Designing a nanobody against a Roseivirga Dabb family protein

An aspartate on a strand of the target, a Dabb family protein from an unclassified Roseivirga, places a negative charge near the alanine and methionine of a helix. It belongs to a site that mixes acidic and nonpolar side chains. Every structure and binding effect described here is a computational prediction, not a measurement.

Target sequence: MRMAKVCFALLLLAMTACHSDVKIKTDSDAKASEDIIDSPFIHTVYFWFKEGVTESQIQDFAKASMNLEEIDGVQKVYDGTPAATDRPNLEKSYDYALVVLMKDLATHDAYQQDSIHLNLLAAYSGMFERVLVTDID

Starting nanobody sequence: QVQLQESGGGLVQAGGSLRLSCAASGNTSGLINPGWYRQAPGKEREFVAAIKIRDITNYADSVKGRFTISRDNAKNTVYLQMNSLKPEDTAVYYCASRAGEYWGQGTQVTVSS

The predicted pose of the binder on its target:
């Protein structure tokens, strides 16, 4: 359990006490701060599957894709399918999407070469008709 | 190019059970994010249940604990098991896929007291 929240105000608090910015977040609070990524690298992939790909194959791919969280430097993996929203400019033609949160570009480059990632592609890339990737930093 | 066909509706006494089925034909990815919706006379259509990727389920509060959504991927079919039915469950039930991009024709469920 952490009490780190005090620090937002600290900065505010110029802090009276801990303004010196040097320390307060240095102890066990560091673990809590790792759950929050300032300015993450966000790798998003949209998949369109080939005709003939079955629902079972899609479910298997989705389950295997969650293993990307085991790659060193990957902090979170989200997945999904098109949501029940209806607006202009909404892209809903994809079948499946992954969102991979990482610290920075260097972490992303290492992720691309990680054996878990390469093995996932080797096992499943034959299902893909189209892939669209967006990376924001 | 995805067609959805509901079945299993009917008349049932309060406290009874029904199992609805929704079979998809056409593209094999036609059951992405399938779900059930319902519309009672004079009301707007409302969400009932969905089964998402990796079999994550979601239910309307009014049906939690009484209804169970499931699917059989080999048959391209999604099911709604409805237990402990109440008169307020009376509605036309619609199967949807891709979060409402494709809809079936609907099947009537009538719960009598």

Residues are numbered sequentially along each chain, not by an antibody scheme. Each design makes one mutation in the template, meaning the best binder so far.

1. Problem: The binder's Ile53, in CDR2, rests against target Ala62 and Tyr96. Evaluate aspartate in place of Ile53: better binder, worse binder, or equivalent? Solution: A far worse binder, by prediction. No reliable bound arrangement emerges. A charge probably suits this nonpolar patch poorly, especially with target Asp79 nearby.

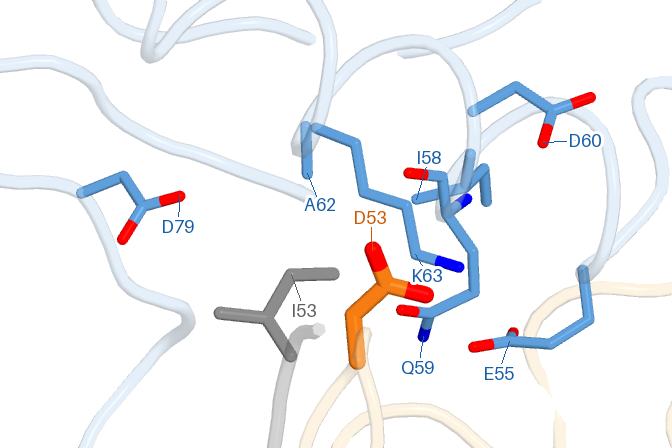
Aspartate in place of Ile53 is overlaid on the template's pose, with the old side chain gray, the new one orange, and target residues including Ala62 and Asp79 blue. The close-ups each come from a single predicted structure, whose polar contacts are dashed; the text counts only contacts that most of the models share.

2. Problem: Is tyrosine in place of Ile53, the binder's contact with target Ala62 and Tyr96, expected to enhance or reduce affinity? Solution: It is expected to reduce it. The tyrosine instead meets target Ile58, Gln59 and Thr81, and both it and the backbone of binder Leu31 hydrogen-bond to target Glu55. The ring may be too large for the isoleucine's niche.

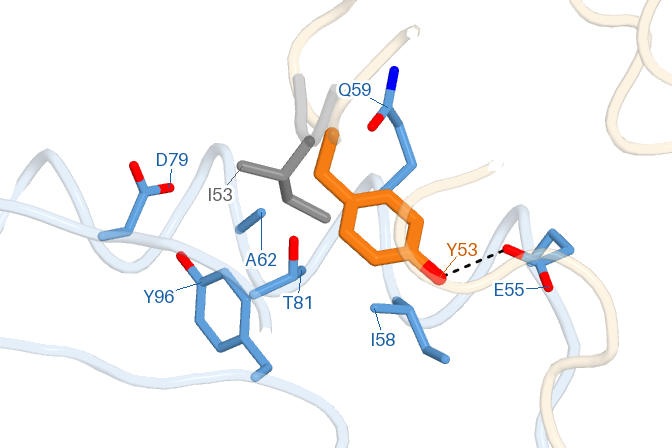
Tyrosine in place of Ile53, with target Glu55, Ile58, Ala62 and Tyr96.

3. Problem: Is glutamate in place of Ile53, again facing target Ala62 and Tyr96, bad news for binding? Solution: Yes, the prediction is very bad news. The binder cannot be placed with confidence. Extra reach apparently does not make a carboxylate any more welcome here.

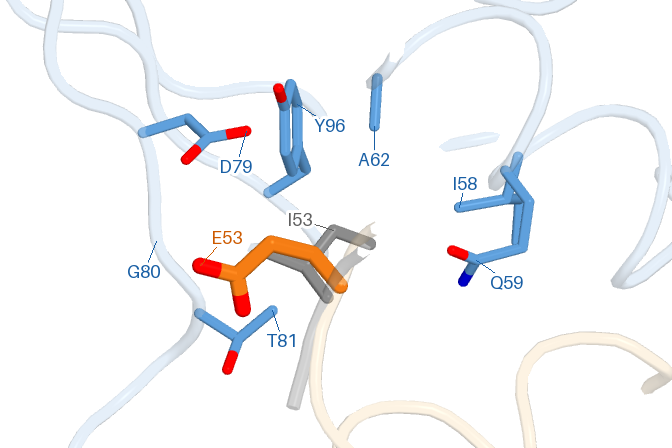
Glutamate in place of Ile53, with target Ala62, Asp79 and Tyr96.

4. Problem: The binder's Ala99, in CDR3, lies against target loop residues Ala83 and Ala84. Hypothetically, would glycine in place of Ala99 make binding worse or better? Solution: Neither, as modelled, so the template stays. Glycine only grazes target Pro82, Ala84 and Lys92, while binder Thr28 gains contact with target Gly52 and Val53. The lost methyl group may matter little, or the new contacts may offset it.

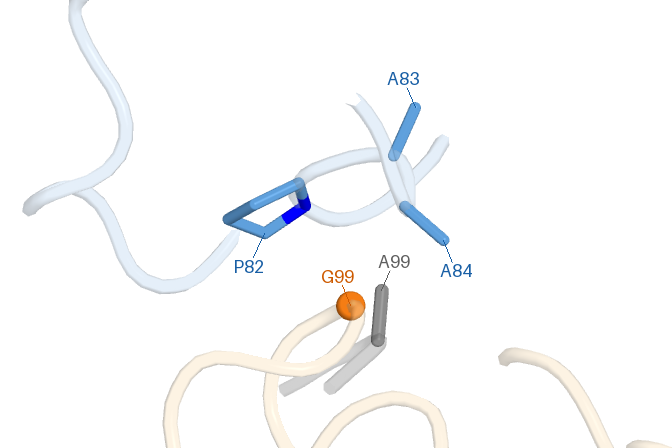
Glycine in place of Ala99, with target Pro82, Ala83 and Ala84.

5. Problem: The binder's Arg54, in CDR2, forms a salt bridge with target Asp79, lies along helix residues Ala62, Lys63 and Met66, and hydrogen-bonds through its backbone to target Gln59. What verdict would you give tyrosine in place of Arg54? Solution: Unfavourable; predicted binding goes down. Tyrosine touches Ala62 and hydrogen-bonds to Asp79, and several contacts elsewhere rearrange. Losing the charge pair and much of the helix contact is the likely cost.

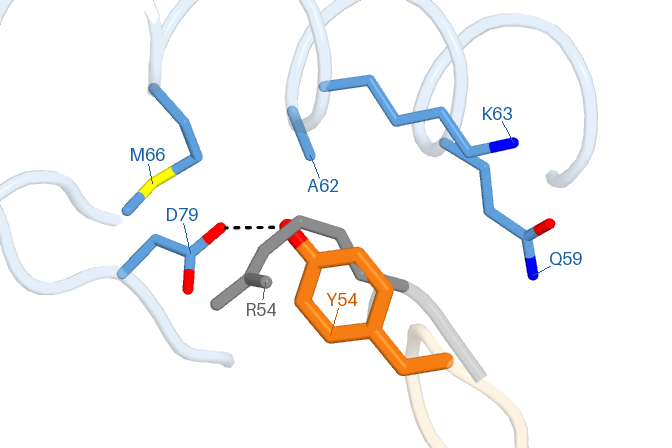
Tyrosine in place of Arg54, with target Ala62, Lys63, Met66 and Asp79.

6. Problem: The binder's Ile32, in CDR1, touches target Thr81 and Asp95. Compare alanine in place of Ile32 with the template: which binds more tightly? Solution: Neither; they are computed to be about equivalent, and the template stays. Alanine merely brushes target Glu55, which suggests that the isoleucine's packing adds little.

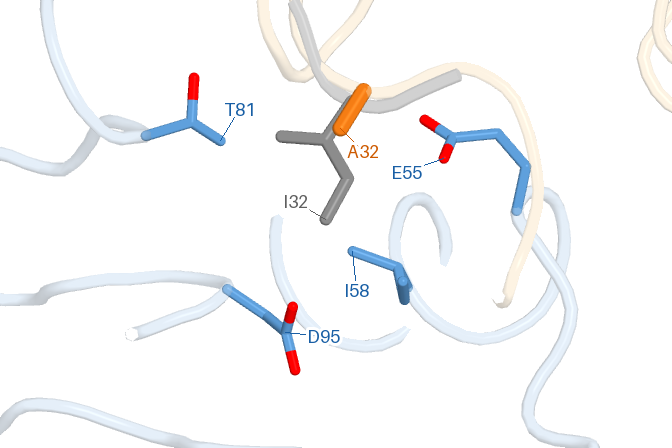
Alanine in place of Ile32, with target Glu55, Thr81 and Asp95.

7. Problem: Evaluate valine in place of Ile53, the binder residue beside target Ala62 and Tyr96: better, worse, or equivalent? Solution: About equivalent in predicted binding, so isoleucine remains. Valine keeps the Tyr96 contact, though not the one with Ala62. A compact, branched, nonpolar side chain seems sufficient.

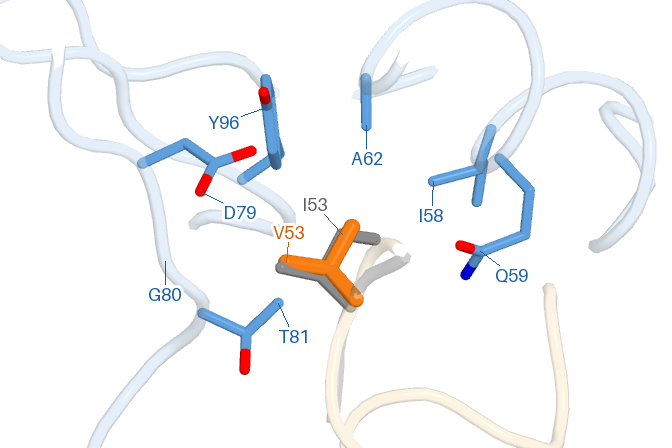
Valine in place of Ile53, with target Ala62, Thr81 and Tyr96.

8. Problem: Is histidine in place of Ile32, which leans on target Thr81 and Asp95, expected to enhance or reduce affinity? Solution: It is expected to enhance it, and this design becomes the template. Histidine sits against target Thr81 and Pro82, and the backbone of binder Leu31 gains a hydrogen bond to target Glu55. Binder Arg98 loses its bonds to target Tyr94 and Asp95. The flat, polar ring may seat CDR1 well enough to outweigh that loss.

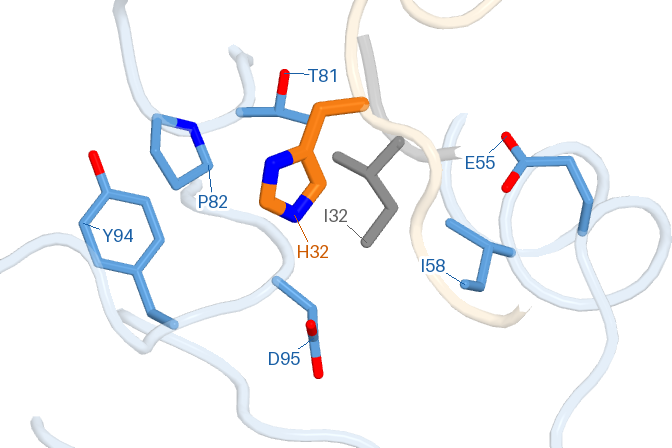
Histidine in place of Ile32, with target Glu55, Thr81, Pro82 and Asp95.

9. Problem: The binder's Ser29, in CDR1, touches target Val53. Is leucine in place of Ser29 bad news for binding? Solution: No, it is predicted to be neither good nor bad, and is not kept. Leucine meets target Thr54 and Ile58, while binder His32 trades target Thr81 and Pro82 for Glu55 and Ile58. Gains and losses along the loop appear to cancel.

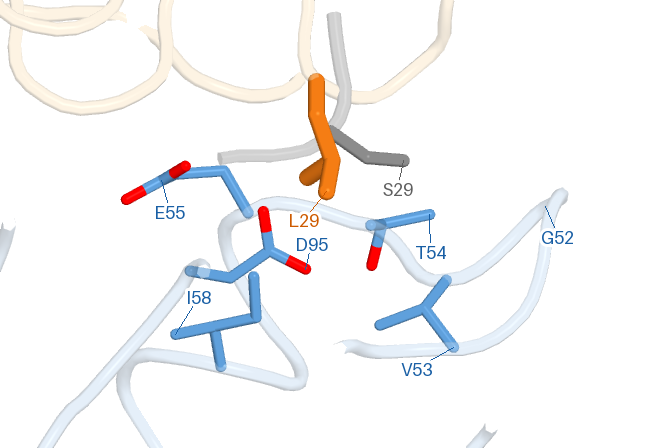
Leucine in place of Ser29, with target Val53, Thr54 and Ile58.

10. Problem: The binder's Leu31, in CDR1, hydrogen-bonds through its backbone to target Glu55. Would proline in place of Leu31 make binding worse or better? Solution: Neither, in the prediction, so leucine stays. Proline, which has no backbone NH to donate, nestles against target Ile58, Thr81 and Asp95. Binder His32 takes over the backbone bond to Glu55 but loses its own packing, and binder Arg98 regains its salt bridge to Asp95. This looks like an even exchange.

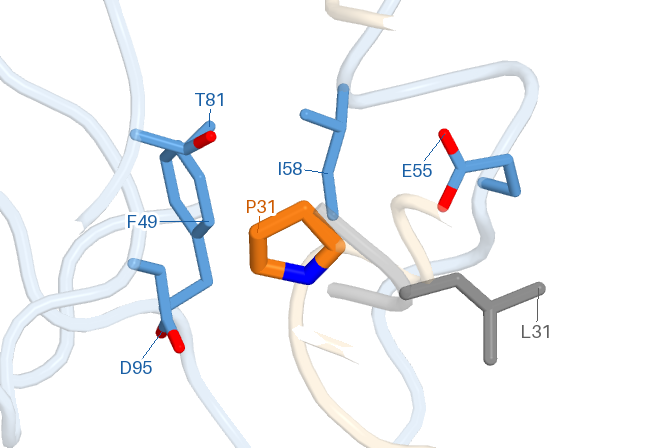
Proline in place of Leu31, with target Glu55, Ile58, Thr81 and Asp95.

11. Problem: The binder's Thr28, in CDR1, only skims target Glu55. What verdict would you give tryptophan in place of Thr28? Solution: Favourable; predicted binding goes up, and the mutation joins His32 in the template. Tryptophan makes only glancing contact with target Val53 and Glu55, too little to explain the gain. However, binder Asn27 now hydrogen-bonds to target Glu51, and binder Ser29 to target Asp95, so the bulky ring may help by positioning its neighbours.

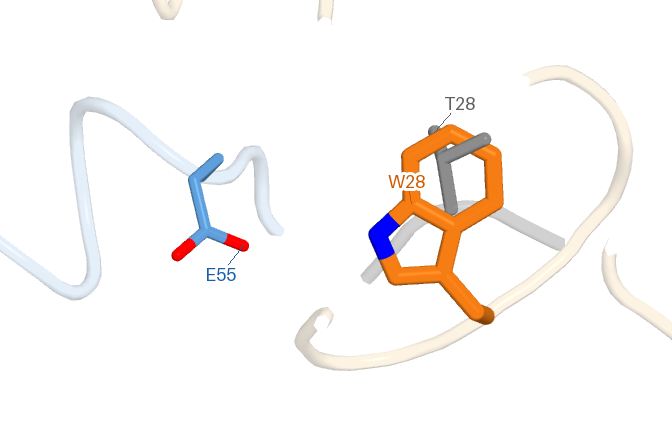
Tryptophan in place of Thr28, with target Glu55.

12. Problem: The binder's Gly30, in CDR1, has faint contact with target Glu55 and Ile58. Compare methionine in place of Gly30 with the template: which binds more tightly? Solution: The template, by a wide computed margin. Methionine presses on target Asp95, binder Ser29 loses its hydrogen bond to that residue, and binder Asn73 leaves target Ser56. The loop may need glycine's small size or backbone freedom.

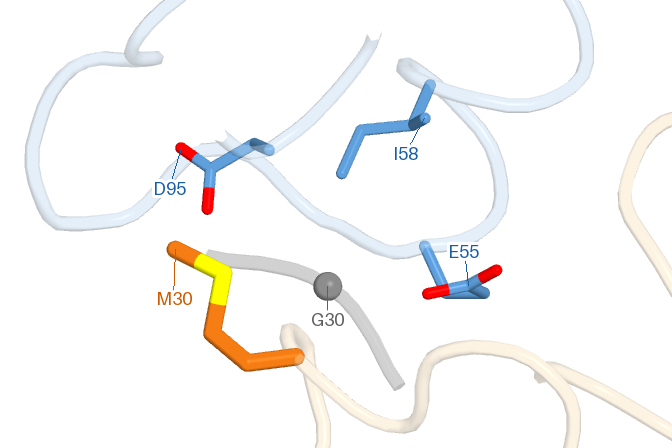
Methionine in place of Gly30, with target Glu55, Ile58 and Asp95.

13. Problem: The binder's Ser29 now hydrogen-bonds to target Asp95. Evaluate aspartate in place of Ser29: better binder, worse binder, or equivalent? Solution: A worse binder, as modelled. Aspartate scarcely reaches target Val53, the pose shifts, and binder Leu31 loses its backbone bond to target Glu55. A carboxylate cannot stand in for serine as a hydrogen-bond donor, and Asp95 probably repels it.

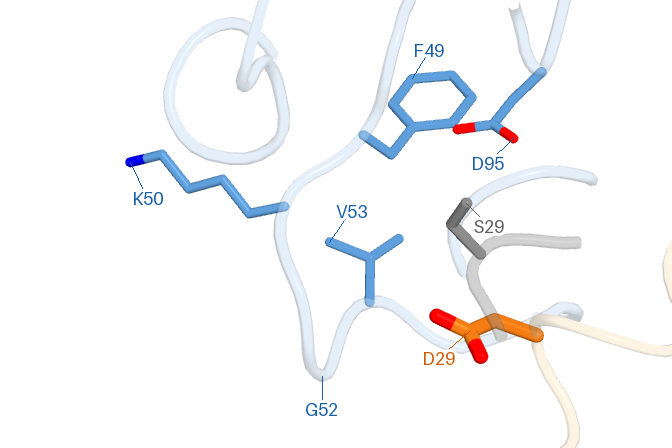
Aspartate in place of Ser29, with target Phe49, Val53 and Asp95.

14. Problem: Is tryptophan in place of Ser29, the hydrogen-bond partner of target Asp95, expected to enhance or reduce affinity? Solution: It is expected to reduce it. The new ring just brushes target Glu55, and the binder moves. Its Trp28 gains contact with target Phe49 and Val53, but its Asn27 and Leu31 lose their hydrogen bonds. Leucine is tolerated in an earlier template that lacks the serine's bond to Asp95, so losing that bond may matter more than bulk alone.

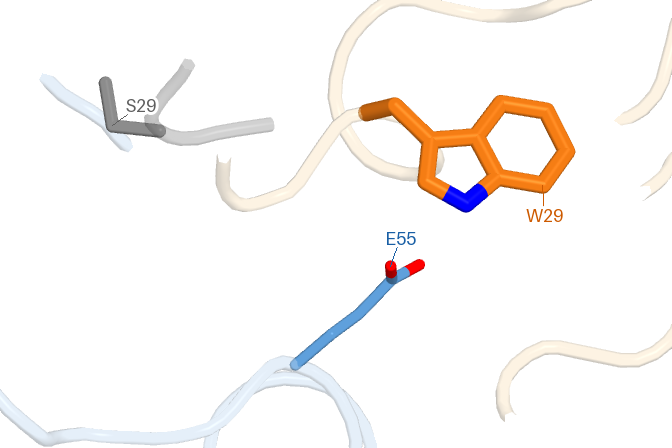
Tryptophan in place of Ser29, with target Glu55 and the template overlaid on the new pose.

15. Problem: Is valine in place of Ala99, the binder's contact with target Ala83 and Ala84, bad news for binding? Solution: Yes, the prediction is bad news. Valine keeps both contacts and adds target Pro82, while binder Ser29 gains target Phe49, so the contacts do not explain the decline. Since glycine is tolerated, a branched side chain may crowd this spot.

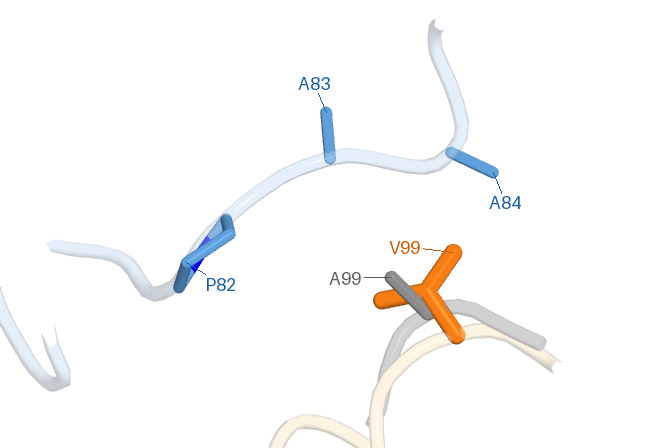
Valine in place of Ala99, with target Pro82, Ala83 and Ala84.

16. Problem: The binder's Arg54 engages target Gln59, Ala62, Lys63, Met66 and Asp79. Hypothetically, would isoleucine in place of Arg54 make binding worse or better? Solution: Far worse, by prediction, with no trustworthy pose to inspect. Isoleucine offers Asp79 neither arginine's charge nor tyrosine's hydrogen bond, which may explain the larger loss.

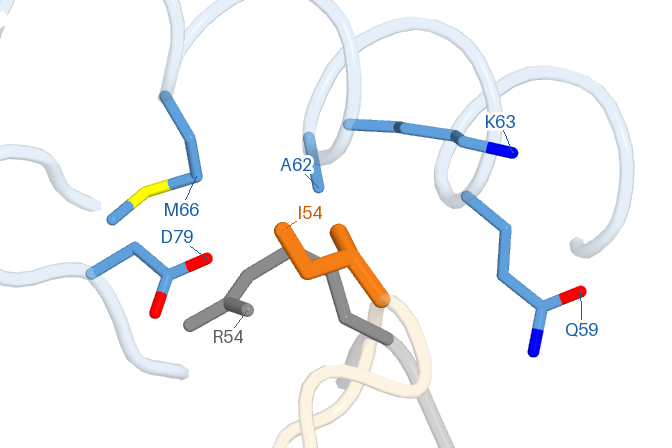
Isoleucine in place of Arg54, with target Gln59, Ala62, Met66 and Asp79.

The best design overall carries tryptophan in place of Thr28 and histidine in place of Ile32. It is predicted to bind far better than the starting nanobody, with moderate confidence in the modelled interface.

Final nanobody sequence: QVQLQESGGGLVQAGGSLRLSCAASGNWSGLHNPGWYRQAPGKEREFVAAIKIRDITNYADSVKGRFTISRDNAKNTVYLQMNSLKPEDTAVYYCASRAGEYWGQGTQVTVSS

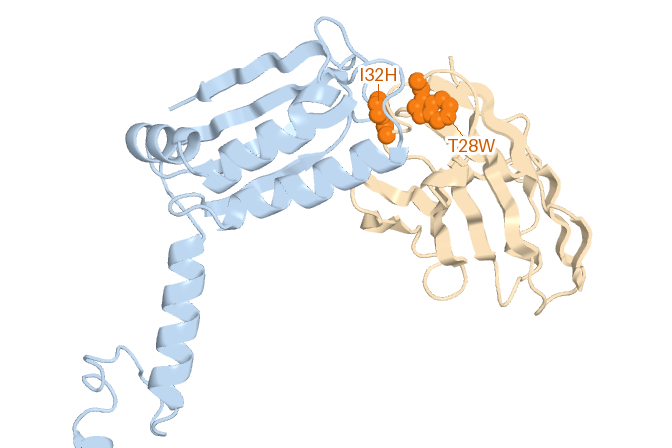
The whole final complex, with the target pale blue, the binder pale orange, and its Trp28 and His32 side chains as orange spheres.

What does this target want from a binder? In CDR2, the predictions favour isoleucine or valine at binder position 53, against target Tyr96, and arginine at 54, lying along the helix and pairing with target Asp79. In CDR1, they favour tryptophan at 28, serine at 29 to bond with target Asp95, glycine at 30, and histidine at 32 near target Thr81 and Pro82. In CDR3, they favour alanine or glycine at 99. Binder Arg71 and Arg98 also form modelled salt bridges with target Glu55 and Asp95, respectively, although neither is mutated here.

The predictions argue against acidic residues or tyrosine at binder position 53, tyrosine or isoleucine at 54, aspartate or tryptophan at 29, methionine at 30, and valine at 99.